Interviewer: What surface does this binder cover on its target, nitrilotriacetate monooxygenase component B from Ornithinimicrobiaceae?

Designer: A helix bearing exposed tryptophans, flanked by loops rich in charged residues. Every structure and binding change here is computed, not measured.

Interviewer: The target sequence is: MTPGGPTPEPVDPAVYRLAMGRFASGVAVVTARLRGHDVALTVDTLTSVSLDPVLLLVSLHPEARVLEAVEDGSPLGISVLTSRQRWVAEWLGEVGRPLHDQLGRVPHHHGPATGTALVDDALATFECRTVDVREAGDHHLVLGEVVALEARPTDNGALVHYRGRLGELR

The starting binder, an 82-residue minibinder and our first parent, is: RLRPEDIDYPNDLYGFLYEFFGPDGISDEDFRAMMAQVDAEDAAASAGLSEEERRAQFRANGREYLTSAAEMLGSDELLAAL

In silico complex, binder last:
């Protein structure tokens, strides 16, 4: 008898991705400062972690400029997108964009607490100090303590990622 | 998808143009110049207005903003679509 039983076979990542797509998620833009430039990336990996202290978490792939920035000590900005901001999500959804002027086409302002970029007219914005960055398989987890936030009173719906597609919840 | 009558904020106008031309159909320089012009026009037109009033005024002028953008970009295709 084998102690502890046999190790299960690994799950197929393609099947996992398909199944995980059934978990509808909001869509956010994550921002940071890298060598004096704003860097940004669309994510659907934002999650609430704690209310005391107030913590949130995002998962970032290793090629993200935002990851490079937070590893260099940058604070973190988060902008939760409305249903009218699908174009923002699409524009900021690709990695490998040039370092300069990533937000040049996106209406934005800089947060008063951290100076990180925040997308104008977002449903909610958060500014975070970076608490921890941890490698987790082929991604990194970034833990942020929320130091400022705003929730916008609006009748716009939320942008939602579901089964690999962008849609909305009203 | 955004329509000309659905434009309540400058962000909506930029979303319309993004969808109309695609991500590479307007140069970064032209996009920024257009954003600066719209921001200046909106700031002048909305001085002293509440957020709700500014939204209503922007919505009323949405086609005019799109027409101005089309003229700045030299786009007969966009003009024809309006």
């Amino acid at each position: 008898m084998t102690p502890g039983g046999p190790t299960p076979e690994p799950v197929d990542p393609a099947v996992y991705r398909l199944a995980m797509g059934r978990f509808a998620s909001g869509v956010a833009v994550v921002t940071a400062r890298l060598r004096g430039h704003d860097v940004a990336l669309t994510v659907d990996t934002l999650t609430s972690v704690s209310l005391d202290p107030v913590l949130l978490l995002v998962s970032l792939h290793p090629e993200a400029r935002v990851l490079e920035a937070v590893e260099d000590g940058s604070p973190l900005g988060i902008s939760v997108l409305t249903s009218r901001q699908r174009w923002v999500a699409e524009w900021l959804g690709e990695v490998g964009r040039p370092l300069h002027d990533q937000l040049g086409r996106v209406p934005h302002h800089h947060g008063p607490a951290t100076g990180t970029a925040l997308v104008d007219d977002a449903l909610a914005t958060f500014e975070c100090r970076t608490v921890d960055v941890r490698e987790a398989g082929d991604h990194h987890l970034v833990l942020g303590e929320v130091v400022a936030l705003e929730a916008r009173p609006t009748d716009n719906g939320a942008l939602v990622h579901y089964r690999g597609r962008l849609g909305e919840l009203r | 998808r955004l329509r000309p009558e659905d434009i309540d904020y400058p962000n909506d106008l930029y979303g319309f143009l993004y969808e109309f031309f695609g991500p590479d159909g307007i140069s970064d320089e032209d996009f920024r110049a257009m954003m600066a012009q719209v921001d200046a026009e909106d700031a002048a037109a909305s001085a002293g207005l509440s957020e709700e009033e500014r939204r209503a005024q922007f919505r009323a002028n949405g086609r005019e903003y799109l027409t101005s953008a089309a003229e700045m970009l030299g786009s007969d295709e966009l003009l024809a679509a309006l």

If D12K/D28P/R32Q were adopted in the binder, would it be worth keeping?

Designer: No, predicted binding declines sharply. In the parent, binder D12, D28 and R32 form salt bridges with target R84, R105 and D101, respectively. The variant cannot be placed reliably. Reversing or removing those charges is a likely cause, though the substitutions can't be judged separately.

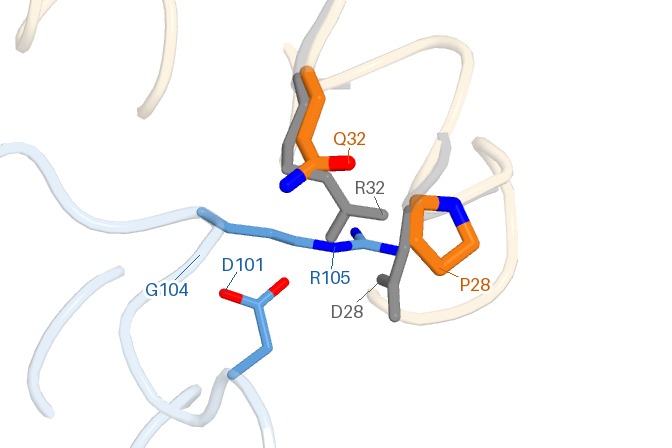
R32Q and D28P laid onto the parent's pose near target D101, G104 and R105, with old side chains gray, new ones orange and target residues blue. These views use one predicted model apiece and draw its polar contacts as dashes; the discussion ignores those that don't recur across predictions.

Interviewer: Rate Y9S/G15S/M35D: helps, hurts, or neutral?

Designer: It hurts, by prediction. Binder Y9 and G15 only graze target D121 and W87, while M35 rests against target R105 and P107. The variant has no dependable pose. A short aspartate may replace methionine's nonpolar contact poorly, but it isn't tested alone.

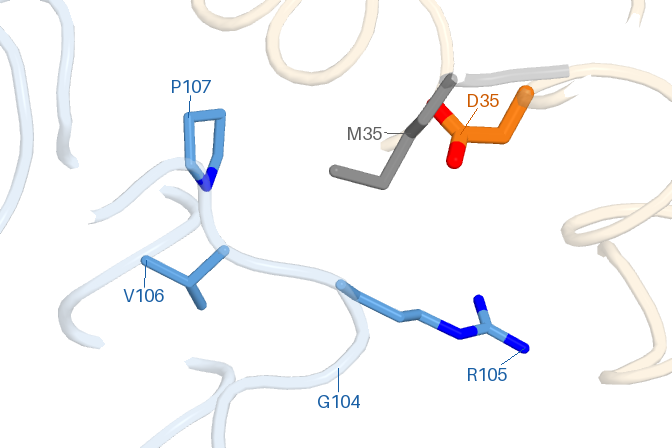
M35D beside target G104, R105, V106 and P107.

Interviewer: Which direction does binding move with D6E/M35R/A47E?

Designer: Upward in the model, so this becomes the parent. Binder E6 preserves the backbone hydrogen bond to target R84, and position 47 stays off the interface. In place of methionine's packing, R35 hydrogen-bonds to the backbone of target G104. Binder Y18 also gains contact with target E90, while P23 loses its backbone bond to target R105. Arginine's reach may help, but the credit belongs to the set.

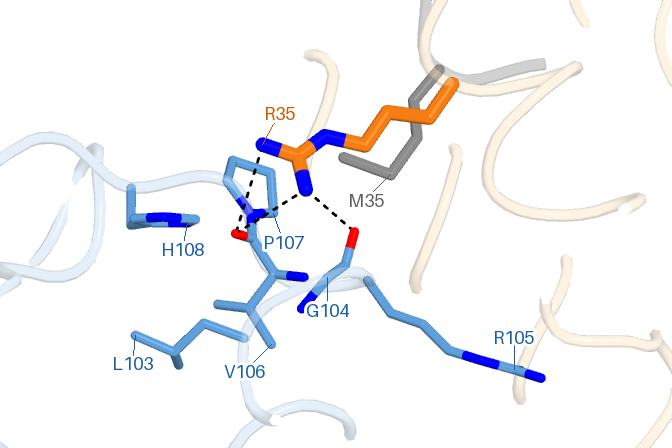
M35R along the target loop from L103 to H108.

Interviewer: Does D12E/F31R/R35A leave binding unchanged?

Designer: No, predicted binding goes down steeply, and no trustworthy pose emerges. In the parent, binder D12 pairs with target R84, F31 lies against target R105, and R35 bonds to target G104. Alanine cannot make that side-chain bond, and an arginine at 31 might repel target R105.

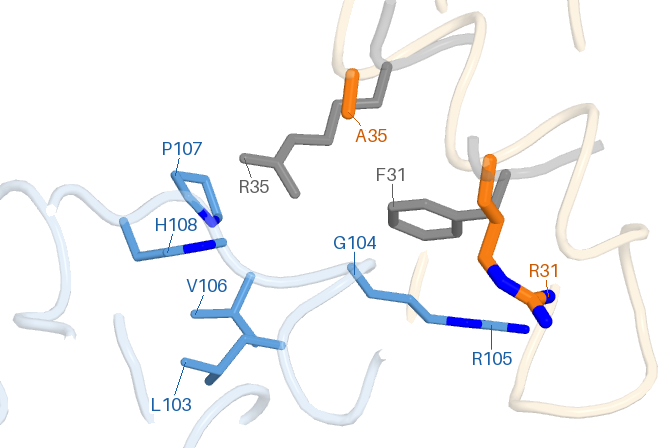
R35A and F31R laid onto the parent's pose near target G104, R105 and P107.

Interviewer: Is the M34V variant better, worse, or the same as the parent?

Designer: Better, as modelled, and it is carried forward. Neither residue at this helix 2 position holds a lasting target contact. However, binder F31 now meets target W87, R32 meets target G104, and R59 no longer sits near the like-charged target R84. I infer an indirect effect on how the binder settles.

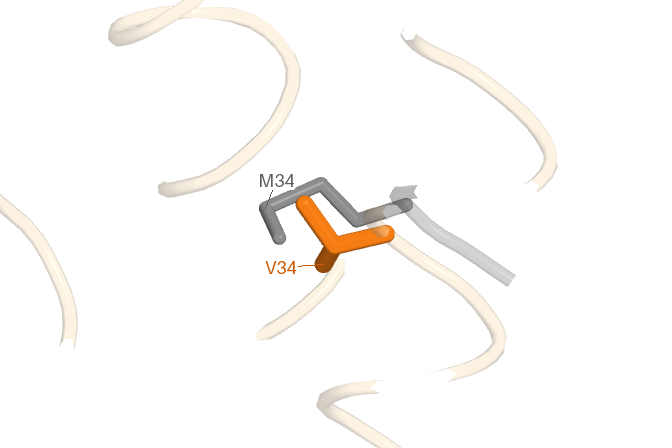
M34V, with no target residue close enough to draw.

Interviewer: Would F31L be worth keeping?

Designer: No, computed binding falls heavily. Binder F31, in helix 2, lies against target W87 and R105, and with leucine the pose becomes uncertain. This substitution stands alone, so being hydrophobic seems insufficient. A flat aromatic ring probably suits the neighboring tryptophan and arginine better.

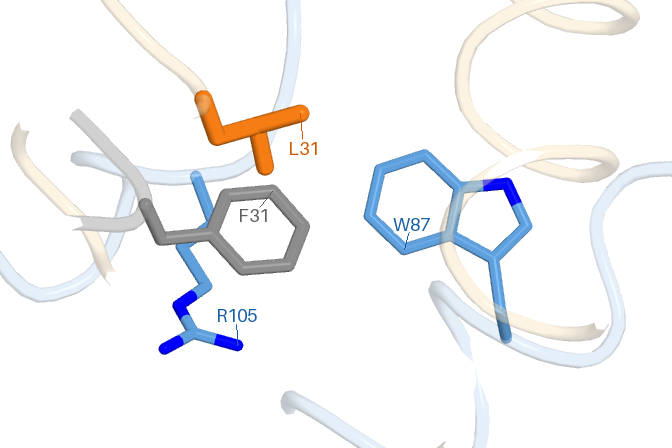
F31L beside target W87 and R105.

Interviewer: How do you rate P4I/N11Q/D42E?

Designer: It hurts predicted binding badly. Positions 4 and 42 stay off the target. Binder N11, in helix 1, hydrogen-bonds to target W87 and the backbone of R84. The longer Q11 keeps the backbone bond to W87 and packs against it, but otherwise bonds to target Q85, D120 and D121. New bonds evidently guarantee nothing. Asparagine's geometry may fit better, though the other substitutions could contribute.

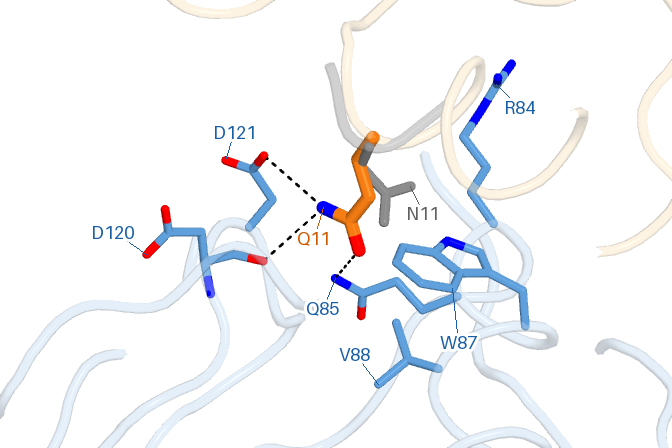
N11Q among target R84, Q85, W87, D120 and D121.

Interviewer: Which way does binding move with R35K?

Designer: Nowhere much; the prediction stays about flat, and arginine stays. Binder R35 bonds to target G104 and runs along R105, V106 and P107. Lysine retains only the packing with R105 and P107, and binder F31 loses contact with target W87. The G104 bond therefore looks dispensable when a long, positive side chain remains.

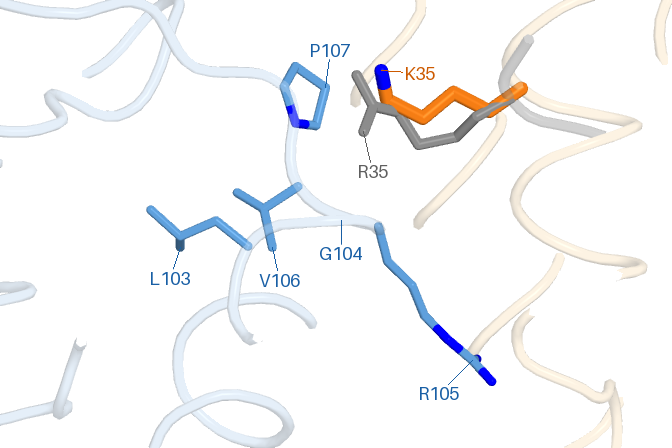
R35K beside target G104, R105, V106 and P107.

Interviewer: Does Y9S/G62A/E77D leave binding unchanged?

Designer: No, modelled binding goes up, making this the parent. Binder Y9 had come to touch target D121 and hydrogen-bond to N156, whereas S9 only brushes D121. Positions 62 and 77 remain off the interface. Binder N11 also loses its bond to target R84, and F31 its contact with target W87. These contacts don't explain the gain. Alanine may steady helix 3 better than glycine, but that is conjecture.

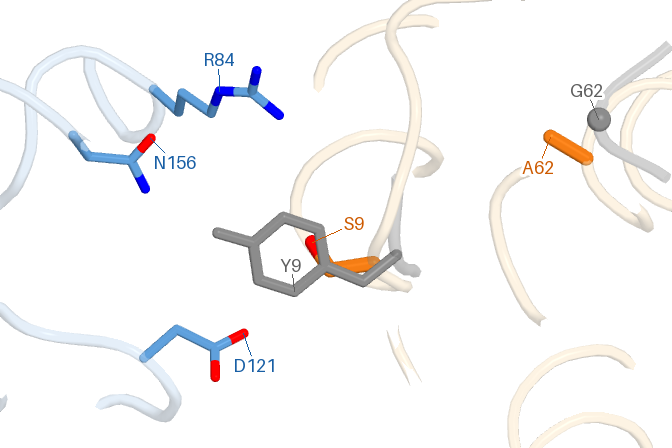
Y9S and G62A, shown with target R84, D121 and N156.

Interviewer: Is E6F/D8S/N11H better, worse, or the same?

Designer: Much worse, by prediction. Binder F6 keeps the backbone bond to target R84, but S8 gives up aspartate's salt bridge to that arginine. H11 abandons asparagine's bonds and packing with target W87 for contacts with Q85 and P107. Either loss could matter.

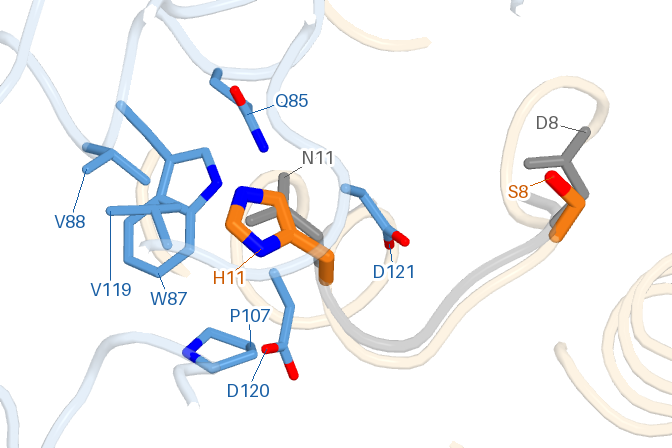
N11H and D8S near target Q85, W87, P107 and D121.

Interviewer: If D28M were adopted, would it be worth keeping?

Designer: No, expected binding drops sharply. Binder D28, in helix 2, trades its salt bridge with target R105 for packing against G104 and R105. Binder P23 regains its backbone bond to target R105, but N11 loses its own to target W87. Nonpolar contact seems a poor replacement for this charge pair.

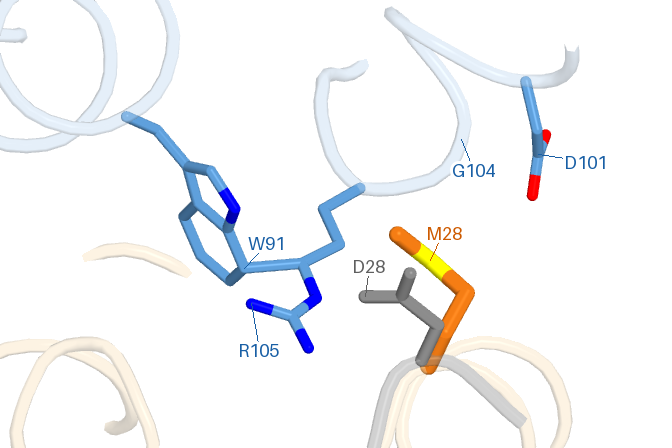
D28M near target W91, D101, G104 and R105.

Interviewer: Rate I26A: helps, hurts, or neutral?

Designer: It hurts in the model. This binder loop residue bonds to target R105 through its backbone, and alanine does too, so the contacts don't account for the decline. Isoleucine may support the loop from within the binder.

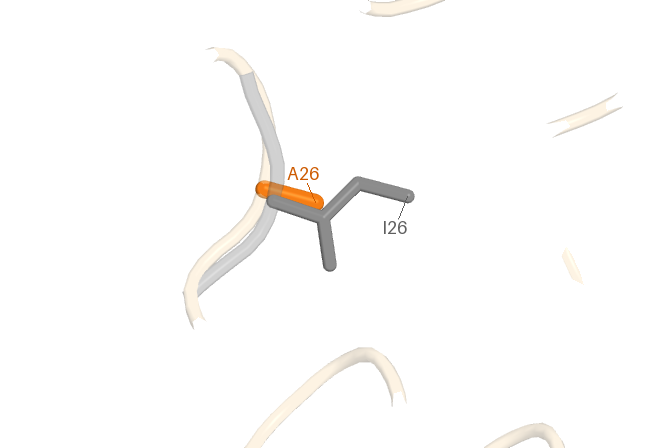
I26A, with no target residue near enough to show.

Interviewer: Where does binding go with R35I?

Designer: Downward, as computed. Isoleucine still touches target R105 but loses the bond to G104. Lysine lacks that bond too without penalty, so the likelier issue is isoleucine's shorter, branched shape or missing charge.

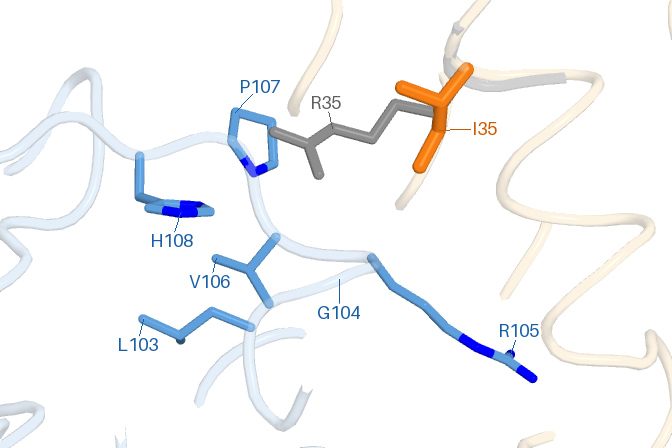
R35I beside target G104, R105, V106 and P107.

Interviewer: Does R1Q leave binding unchanged?

Designer: Yes, essentially unchanged in the prediction, and the parent stays. Neither residue at the binder's N-terminus engages the target consistently. Binder E51 comes near the like-charged target D121, at no evident cost.

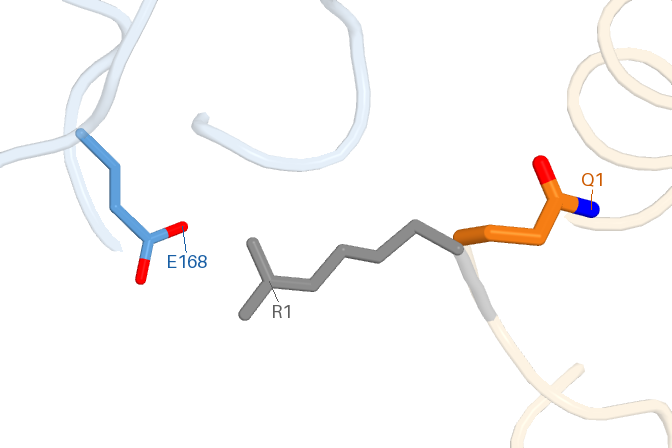
R1Q with target E168.

Interviewer: Is N11T/G15S/E51D better, worse, or the same?

Designer: Far worse, as predicted, with no reliable placement. In the parent, binder N11 bonds to target W87, G15 skims that ring, and E51 forms a salt bridge with target R152. Threonine and aspartate might not reach those partners, and serine might crowd the ring, but the effects can't be separated.

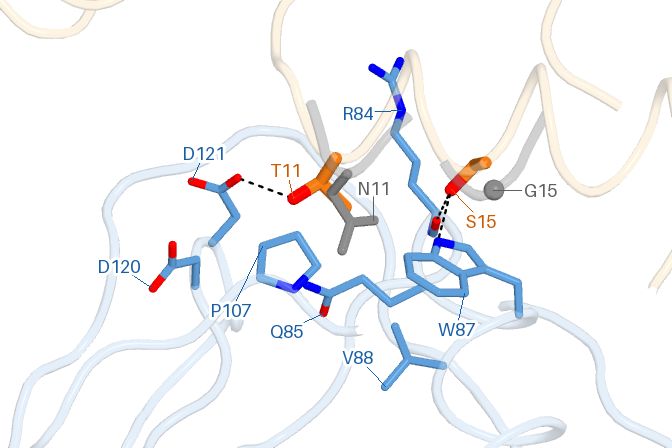
N11T and G15S around target R84, Q85, W87 and P107.

Interviewer: Which design comes out best overall?

Designer: The one carrying D6E/Y9S/M34V/M35R/A47E/G62A/E77D. It has a confidently modelled interface and is predicted to bind far better than the start: RLRPEEIDSPNDLYGFLYEFFGPDGISDEDFRAVRAQVDAEDAAASEGLSEEERRAQFRANAREYLTSAAEMLGSDDLLAAL

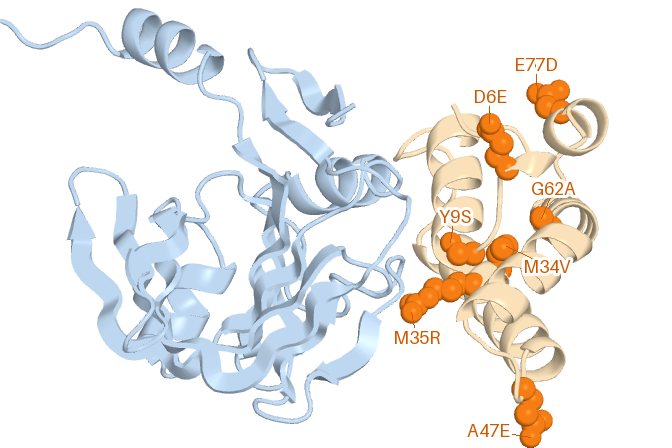
The final complex, with the target pale blue, the binder pale orange and side chains that differ from the start as orange spheres.

Interviewer: What does this target want from a binder?

Designer: Around target R105, the predictions favor an acidic residue at binder position 28, an aromatic ring at 31, and a long, positive side chain at 35. Single substitutions support these choices, along with isoleucine at 26 and valine at 34, which probably act indirectly.

At the target's tryptophan helix, they favor retaining binder N11, Y14 and Y18 against W87, with Y18 and P23 covering W91. The best design also keeps complementary charges: binder D8 and D12 for target R84, binder R32 for target D101, and binder E51 for target R152. That evidence is weaker, since these positions change only in combinations or not at all.

The predictions argue against trading the D28 salt bridge for nonpolar contact, replacing F31 with leucine, trimming I26 to alanine, or putting a short or branched residue at 35. Changes to N11 and G15 also warrant caution, because every variant containing one has weaker predicted binding.